We begin with a nanobody seated against a bacterial WYL domain-containing protein, with all three of its CDR loops in contact. Every structure and every change in binding here is a computer prediction, and none has been measured at the bench.

Here is the target: MYDGTKEKVTLLCKNELMNYIVDKFGDEVETSPTDDSHFKAVVEVSVSQTFFAWVFQFNGEVKVTNPSAVVSRYREMLENALK

And here is the starting nanobody: QVQLQESGGGLVQAGGSLRLSCAASGNIYIINLMGWYRQAPGKERELVASILISGYTNYADSVKGRFTISRDNAKNTVYLQMNSLKPEDTAVYYCAATGGSVRVRGAHREEVYDYWGQGTQVTVSS

Here is the predicted structure of the unmutated complex.
């Protein structure tokens, strides 16, 4: 079922989480290392509270880094949760 | 530039084991993908196994359950443990690597790999 417009979102992930990224987004995901313990994954997603909840489950070991509008939306959700 | 040096090849009886190593040296920043290819006489070179810096692995169907790829990121070295060897595993085995972005599915494509070793012969006698 089509859920709306997908956006390209960049995730910064700990290496150990690669299987979760591939399980969620498939093996067409483009990845590149940022250092010896982290990689970036470029994913196409419908940006939603459900997507942010999925990111949140990793306790900060998956971070949204681009685009800035999506980063800001995730930051806002987190700030609201801490109020 | 990166140089790749394979070692560990040789002659072994069917059912035996060998462990291949490939060390990367030179001007190394980060190596994302390392892999092993093989080429038997008269056949095209094929992927055997690949491993991302993250530890994510892929294997050719013909070697699943018999071969294990691993890497030591601190040493920029990739290993291939080859168990239950068969005569059809006889080939020149090549180490390959790239530092750039890759699609996980794209690890089977030779053009993804920027660096290649000279190869090491593995011969499995019946």
């Amino acid at each position: 079922m089509y859920d709306g417009t997908k956006e390209k979102v960049t995730l910064l992930c700990k290496n150990e989480l690669m299987n979760y990224i591939v399980d969620k987004f498939g093996d067409e995901v483009e990845t590149s290392p940022t250092d010896d313990s982290h990689f970036k994954a470029v994913v196409e997603v419908s940006v939603s509270q459900t997507f942010f909840a999925w990111v949140f489950q990793f306790n900060g070991e998956v971070k949204v880094t681009n685009p800035s509008a999506v980063v800001s939306r995730y930051r806002e959700m987190l700030e609201n949760a801490l109020k | 530039q990166v140089q790749l040096q394979e070692s560990g090849g040789g002659l072994v009886q069917a059912g035996g084991s060998l462990r291949l190593s490939c060390a990367a040296s030179g001007n190394i920043y980060i190596i994302n993908l390392m892999g092993w290819y093989r080429q038997a006489p008269g056949k095209e070179r094929e992927l055997v196994a690949s491993i991302l810096i993250s530890g994510y692995t892929n294997y050719a169907d013909s070697v699943k359950g018999r071969f294990t790829i691993s890497r030591d990121n601190a040493k920029n070295t990739v290993y291939l443990q080859m168990n239950s060897l068969k005569p059809e595993d006889t080939a020149v085995y090549y180490c390959a690597a790239t530092g750039g972005s890759v699609r996980v599915r794209g690890a089977h494509r030779e053009e993804v790999y920027d660096y290649w070793g000279q190869g090491t012969q593995v011969t499995v006698s019946s």

Numbering runs sequentially along each chain, without an antibody scheme. In CDR1, Ile30 and Asn32 rest on the target's Pro33, with Ile30 also reaching its Asp35. CDR2 faces a target helix, where the binder's Ser54 meets Asn15 and Met18, and its Tyr56 lies across Met18, Asn19 and Val22. CDR3 runs along an acidic loop and strand of the target, from Asp27 to Thr31, held by backbone hydrogen bonds from the binder's Val102, Val104 and Arg105. That arginine also forms salt bridges with the target's Asp27 and Glu28. Each trial makes replacements in the best design so far, the incumbent, and is compared with it.

The first trial is Ser54Thr+Arg103Tyr. Ser54 sits against the target's Asn15 and Met18, and Arg103, in CDR3, against its Glu28 and Glu30. The predicted affinity goes up, and this becomes the incumbent. Thr54 keeps the serine's partners and adds the target's Phe39, while Tyr103 lies against the same glutamates. The arginine had no salt bridge there, so a broad ring may use that surface better, or threonine's methyl may improve the fit at the helix. We cannot divide the credit.

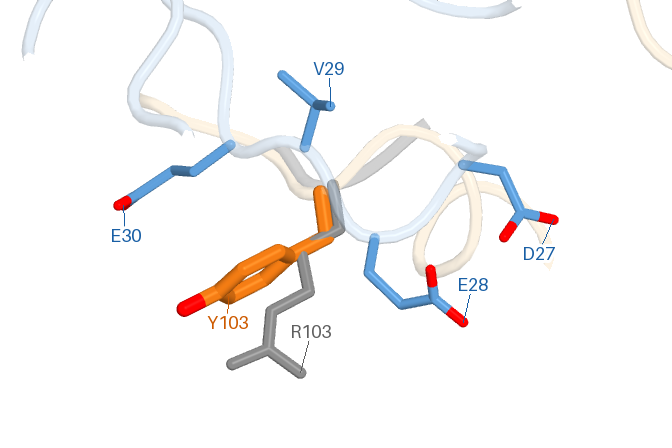
Arg103Tyr beside the target's Asp27, Glu28, Val29 and Glu30, with the old side chain gray, the new one orange and target residues blue. In every panel, a dashed line is a polar contact in that particular model; only those that persist from model to model count as bonds in the text.

Next comes Gly106Asp, at a CDR3 glycine that has no lasting contact with the target. This variant is predicted to bind more avidly than the incumbent, and it takes over. The aspartate makes no lasting contact either, so the contacts do not explain the gain. Replacing a flexible glycine might help the loop hold its shape.

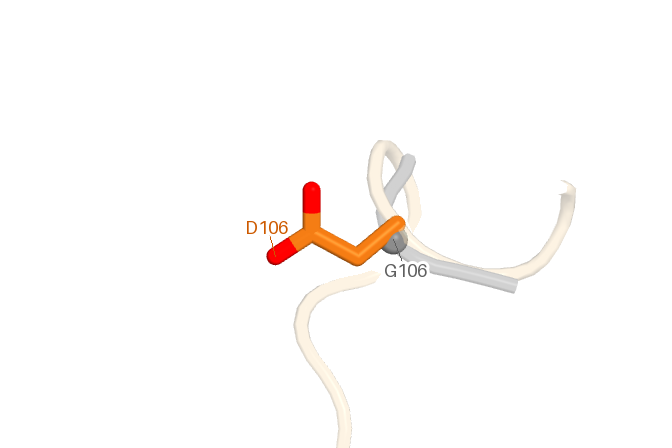
Gly106Asp, with no target residue near enough to draw.

Trial three is Ser101Ala, where the CDR3 serine leans on the target's Glu30. Predicted binding is preserved, and the incumbent stays. Alanine meets the same glutamate, and the binder's Tyr103 picks up the target's Val29. The serine hydroxyl seems to contribute little.

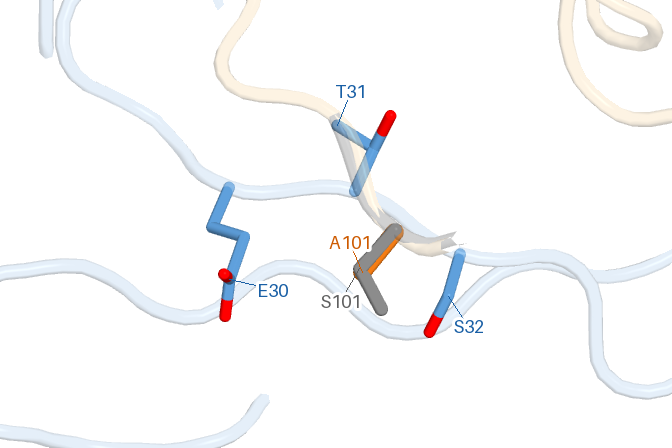
Ser101Ala next to the target's Glu30, Thr31 and Ser32.

Trial four, Ala107Ile+Glu111Asp, changes two CDR3 residues that lack any steady hold on the target. So here is the result: it is predicted to bind better, and we carry both replacements forward. Neither new side chain settles on the target, but the binder's Tyr103 gains the target's Val29, and its Val104 now rests against Val22. A bulky, branched isoleucine or a shorter acid could be adjusting how the loop presents those residues, though we cannot say which.

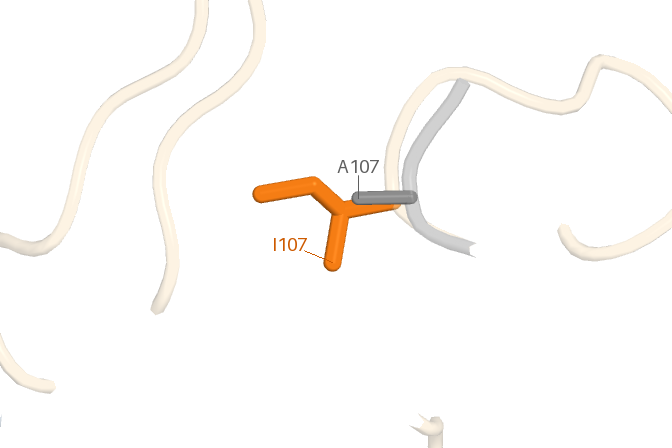
Ala107Ile, with no target residue within drawing range.

In trial five we have Gly99Ala+Ser101Ala. Gly99, near the start of CDR3, only grazes the target's Pro33, and Ser101 touches its Glu30. The computed affinity is essentially flat, so we keep the incumbent. The contacts are unchanged too, which suggests that both sites accommodate a methyl side chain without profiting from it.

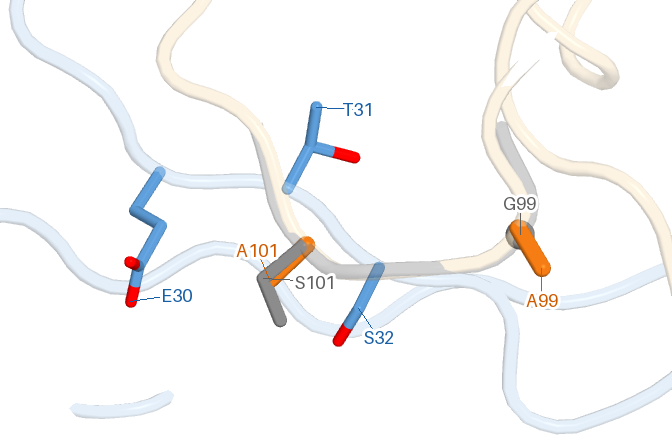
Ser101Ala and Gly99Ala, shown with the target's Glu30, Thr31 and Ser32.

Trial six is Tyr56Asp+Arg105Val. In the incumbent, Tyr56 covers the target's Met18 and Val22. Arg105 lies along its Asp27 and Glu28, with a backbone hydrogen bond to the former and a salt bridge to the latter. The variant is expected to bind far less avidly, and we set it aside. The prediction finds no reliable placement for the nanobody, so we have no new contacts to read. Plausibly, it is costly to put a charge against greasy side chains while also removing a positive charge from beside an acidic loop.

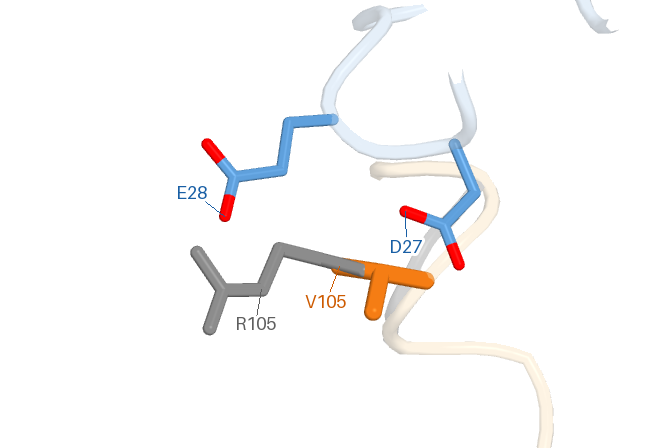
Arg105Val with the target's Asp27 and Glu28.

Trial seven, Tyr56Leu+Ser101Val, replaces the ring over the target's Met18 and Val22 and the serine beside its Glu30. Modelled binding is severely impaired, and the incumbent stands. Leu56 holds Met18 but loses Val22, while Val101 still meets Glu30. The binder's Tyr103 gives up the target's Val29 and hydrogen-bonds to Glu30. Leucine may be too short to span the helix patch despite being hydrophobic, although the branched valine could share the blame.

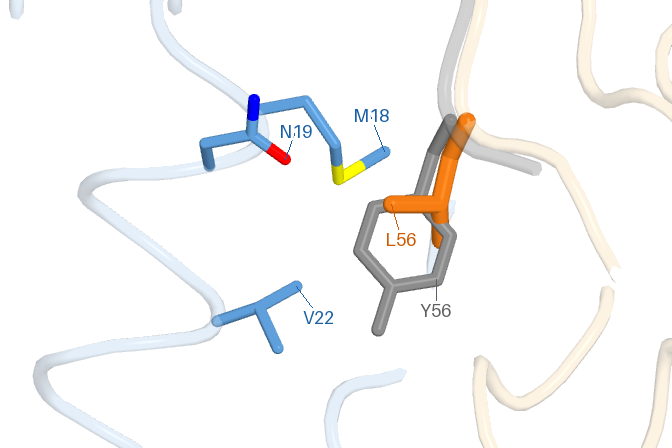
Tyr56Leu against the target's Met18, Asn19 and Val22.

For trial eight we take Tyr56Pro+Arg105Asn, again changing the tyrosine on the target's Met18 and Val22 and the arginine paired with its Glu28. What we get is much weaker predicted binding, so neither replacement is kept. Pro56 reaches only Met18. Asn105 keeps the backbone bond to Asp27 and still touches Asp27 and Glu28, but a neutral amide cannot form the salt bridge. A new hydrogen bond from the binder's Ser101 to the target's Ser32 apparently cannot make up for the lost ring and charge.

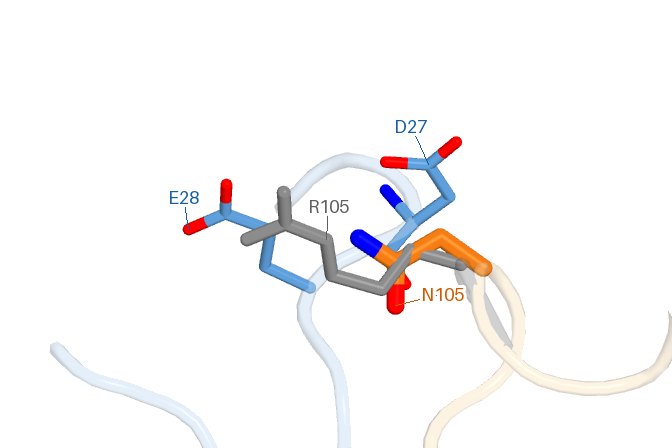
Arg105Asn alongside the target's Asp27 and Glu28.

Trial nine is Tyr29Thr+Leu52Phe. The binder's Tyr29, in CDR1, has no regular partner, while Leu52, in CDR2, rests on the target's Thr31. Predicted affinity comes out about level, and the incumbent remains. Thr29 also stays clear, and Phe52 switches to the target's Met18. Elsewhere, Tyr56 gains the target's Asn19, while Ile53, Tyr103 and Val104 lose its Pro33, Val29 and Val22, respectively. This looks like one set of contacts traded for another of similar worth.

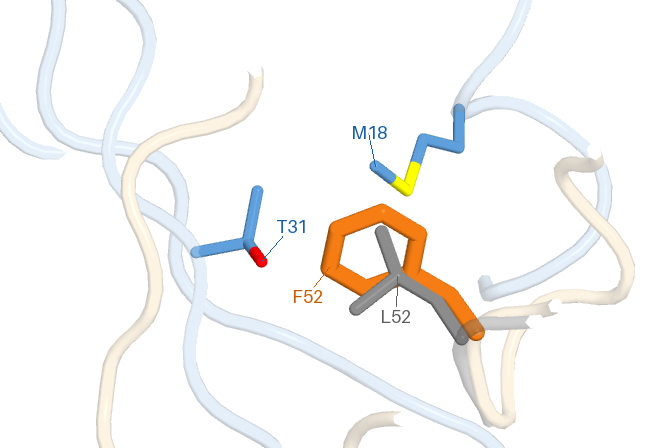
Leu52Phe with the target's Met18 and Thr31.

Trial ten is Asn32Ser. This CDR1 asparagine sits against the target's Pro33 and hydrogen-bonds to the backbone of its Thr31. The variant is predicted to bind far more weakly than the incumbent, and it is dropped. Serine still touches Pro33, but the hydrogen bond is gone. The binder's Leu52 also loses Thr31, although Val102 gains a hydrogen bond to it. We can infer that the asparagine's amide has the reach and geometry to engage the target's backbone, and the shorter hydroxyl does not.

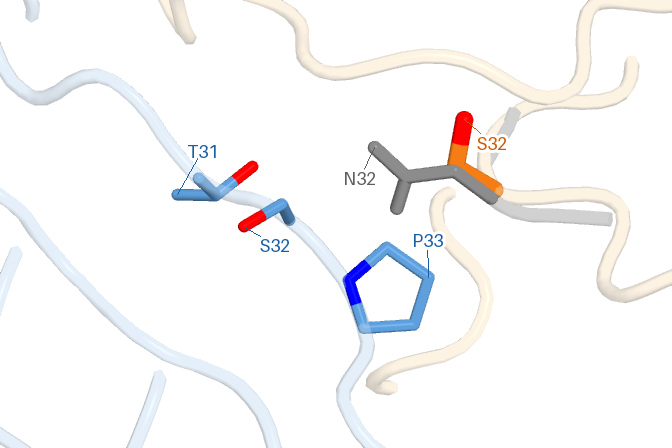
Asn32Ser near the target's Thr31, Ser32 and Pro33.

Trial eleven tries Ser101Ala on the present incumbent, whose serine still meets the target's Glu30. Binding is predicted to hold steady, and the serine stays. Alanine makes the same contact, again suggesting that the hydroxyl is dispensable.

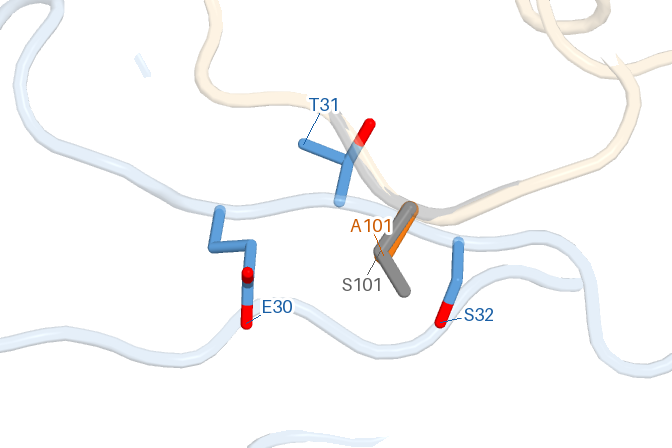
Ser101Ala with the target's Glu30, Thr31 and Ser32.

Trial twelve takes Gly99Ala alone, at the glycine that skims the target's Pro33. The upshot is about the same predicted binding, with no change of incumbent. Alanine is just as marginal a contact, so the added methyl appears neither to fill a gap nor to get in the way.

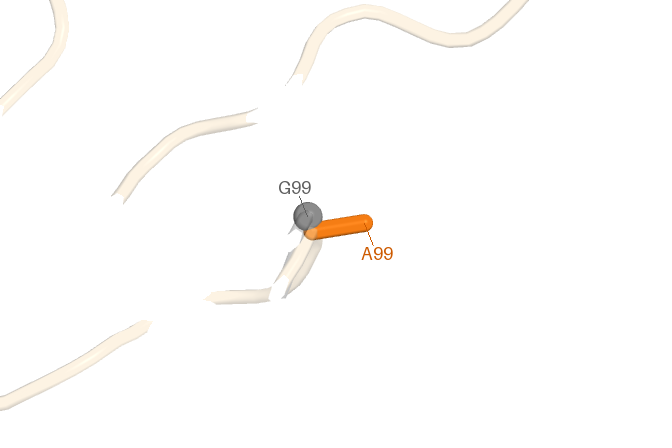
Gly99Ala, with no target residue close enough to appear.

Trial thirteen, Asn32His+Gly99Ala, changes that same glycine along with the asparagine that touches the target's Pro33 and bonds to its Thr31 backbone. The predicted affinity goes down, and we stay with the incumbent. His32 spreads over the target's Thr31, Ser32 and Pro33 without making the hydrogen bond, and Ala99 still only brushes Pro33. The binder's Leu52 and Ile53 lose Thr31 and Pro33, respectively. Since Gly99Ala alone was neutral, histidine is the probable cause, and its wider contact seems a poor substitute for a well-placed bond.

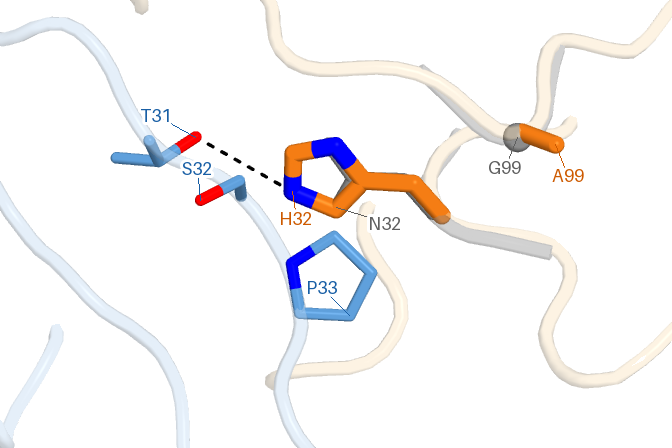
Asn32His and Gly99Ala, with the target's Thr31, Ser32 and Pro33.

Trial fourteen is Tyr56Ala, removing the ring that lies on the target's Met18 and Val22. This variant is expected to bind far less tightly, and it is not kept. Alanine scarcely reaches Met18 and misses Val22. Around the target's Thr31, the binder's Leu52 loses contact and Val102 adds a hydrogen bond. With only one replacement, we can assign the loss to position 56, most likely because the hydrophobic patch on the helix is left uncovered.

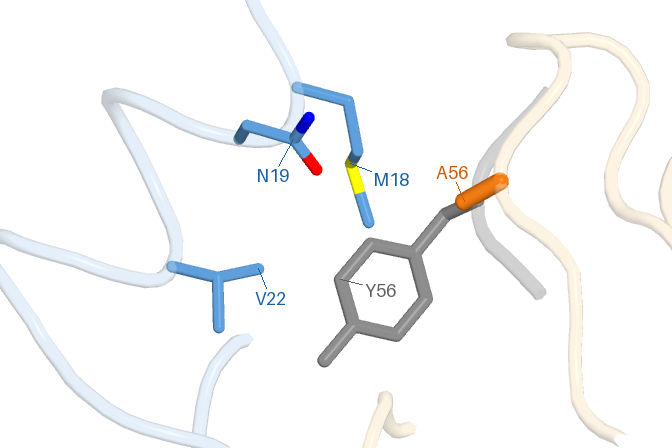
Tyr56Ala facing the target's Met18, Asn19 and Val22.

In trial fifteen, Gly99Gln+Ile107Ala, the glycine is at the fringe of the target's Pro33 and the isoleucine has no persistent target contact. Computed binding is impaired, so the incumbent holds. Gln99 remains at the fringe and Ala107 stays clear, which leaves the contacts with no explanation to offer. Isoleucine may support the loop, as would fit trial four, but glutamine could equally be too bulky at 99.

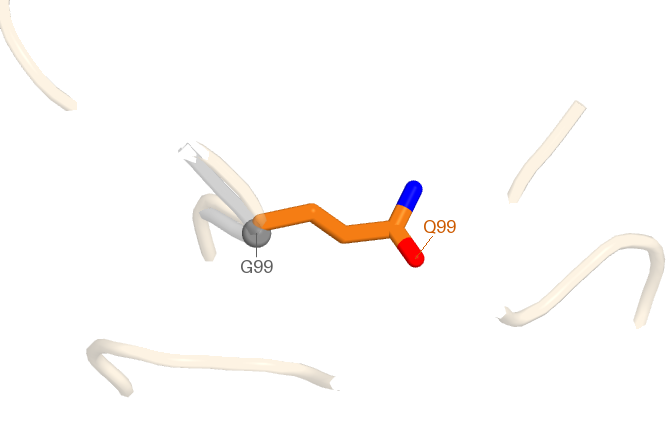
Gly99Gln, with no target residue sufficiently near to be shown.

Trial sixteen is Thr54Ala+Ser101Asp. The threonine touches the target's Asn15, Met18 and Phe39, and the serine its Glu30. Here the prediction is for much poorer binding, and the pair is discarded. Ala54 retains the threonine's partners. Asp101 touches and hydrogen-bonds to the target's Ser32, but also brings a negative charge close to Glu30. At the target's Thr31, Leu52 again lets go and Val102 adds a hydrogen bond. Repulsion between the acids is a reasonable suspect, though a looser fit at 54 may contribute.

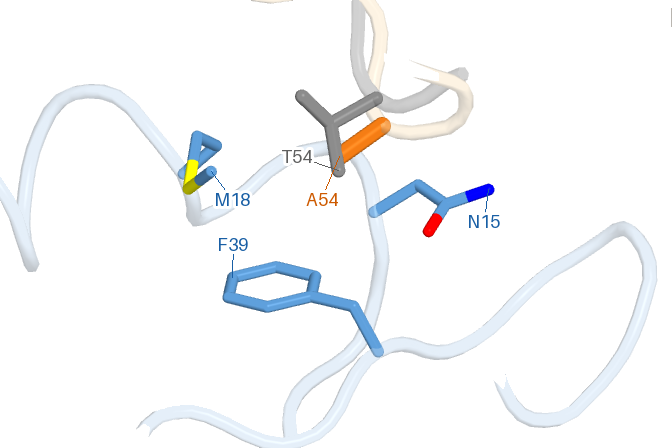
Thr54Ala among the target's Asn15, Met18 and Phe39.

Trial seventeen, Tyr56Asn, returns to the ring over the target's Met18 and Val22. Predicted affinity falls sharply, and the incumbent is retained. Asparagine touches Met18 and forms a hydrogen bond to the target's Asn19, but does not reach Val22. An exposed polar bond, which must compete with water, is probably worth much less than broad coverage of this helix.

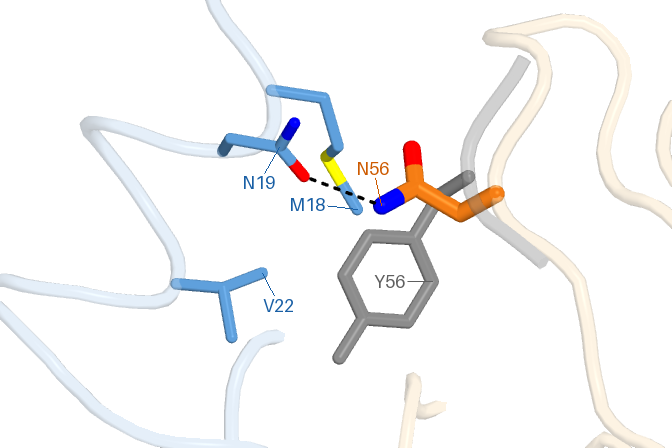
Tyr56Asn beside the target's Met18, Asn19 and Val22.

Trial eighteen is Thr54Ser+Arg105Gly. Thr54 meets the target's Asn15, Met18 and Phe39, while Arg105 lies along its Asp27 and Glu28, salt-bridged to the glutamate. The variant is expected to bind less avidly than the incumbent, and we leave it behind. Ser54 keeps the same partners, so touching Phe39 does not require threonine. Gly105 preserves the backbone bond to Asp27 but loses the side-chain contacts and the salt bridge, while the binder's Val104 picks up the target's Val29. The missing arginine is the more visible explanation, although its effect is not isolated.

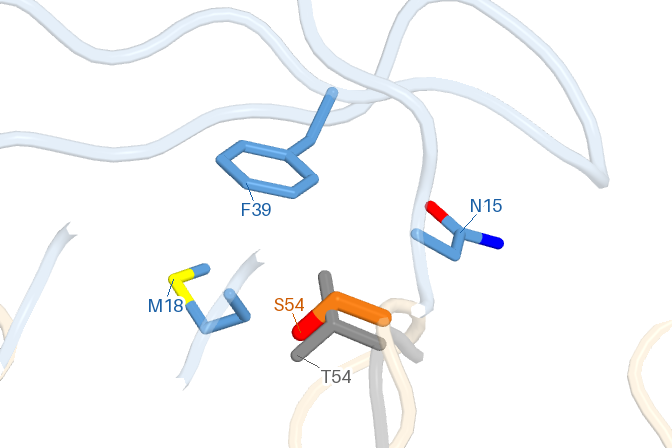
Thr54Ser with the target's Asn15, Met18 and Phe39.

The best design overall is therefore the one from trial four, carrying Ser54Thr+Arg103Tyr+Gly106Asp+Ala107Ile+Glu111Asp. It is predicted to bind far better than the starting nanobody, with a confidently modelled interface.

Here is its sequence: QVQLQESGGGLVQAGGSLRLSCAASGNIYIINLMGWYRQAPGKERELVASILITGYTNYADSVKGRFTISRDNAKNTVYLQMNSLKPEDTAVYYCAATGGSVYVRDIHREDVYDYWGQGTQVTVSS

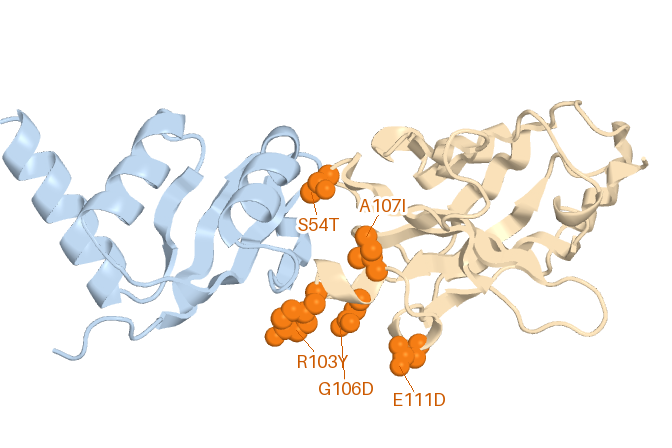
The whole final complex, with the target pale blue, the binder pale orange and the side chains that differ from the start as orange spheres.

So what does this target want from a binder? On its helix, the predictions favor a large aromatic side chain at binder position 56, spanning Met18 and Val22, with threonine nearby at 54. Every variant without that tyrosine fares far worse. At binder position 32 they favor asparagine, which bonds to the target's Thr31 backbone, while Ile30, Leu52 and Ile53 supply hydrophobic contact around the target's Thr31 and Pro33.

Along the acidic loop and strand, the predictions favor a CDR3 that pairs backbone to backbone through Val102, Val104 and Arg105, with tyrosine at 103 and a positive charge at 105 for the target's Glu28. The case for those two side chains rests on paired replacements. Behind them, Asp106 helps without any steady contact, as does the combination of Ile107 and Asp111. Positions 99 and 101 are comfortable with small, neutral residues. What the predictions steer us away from is shrinking the ring at 56, giving up the hydrogen bond at 32 and, more tentatively, removing the charge at 105 or placing an acid at 101 beside the target's Glu30.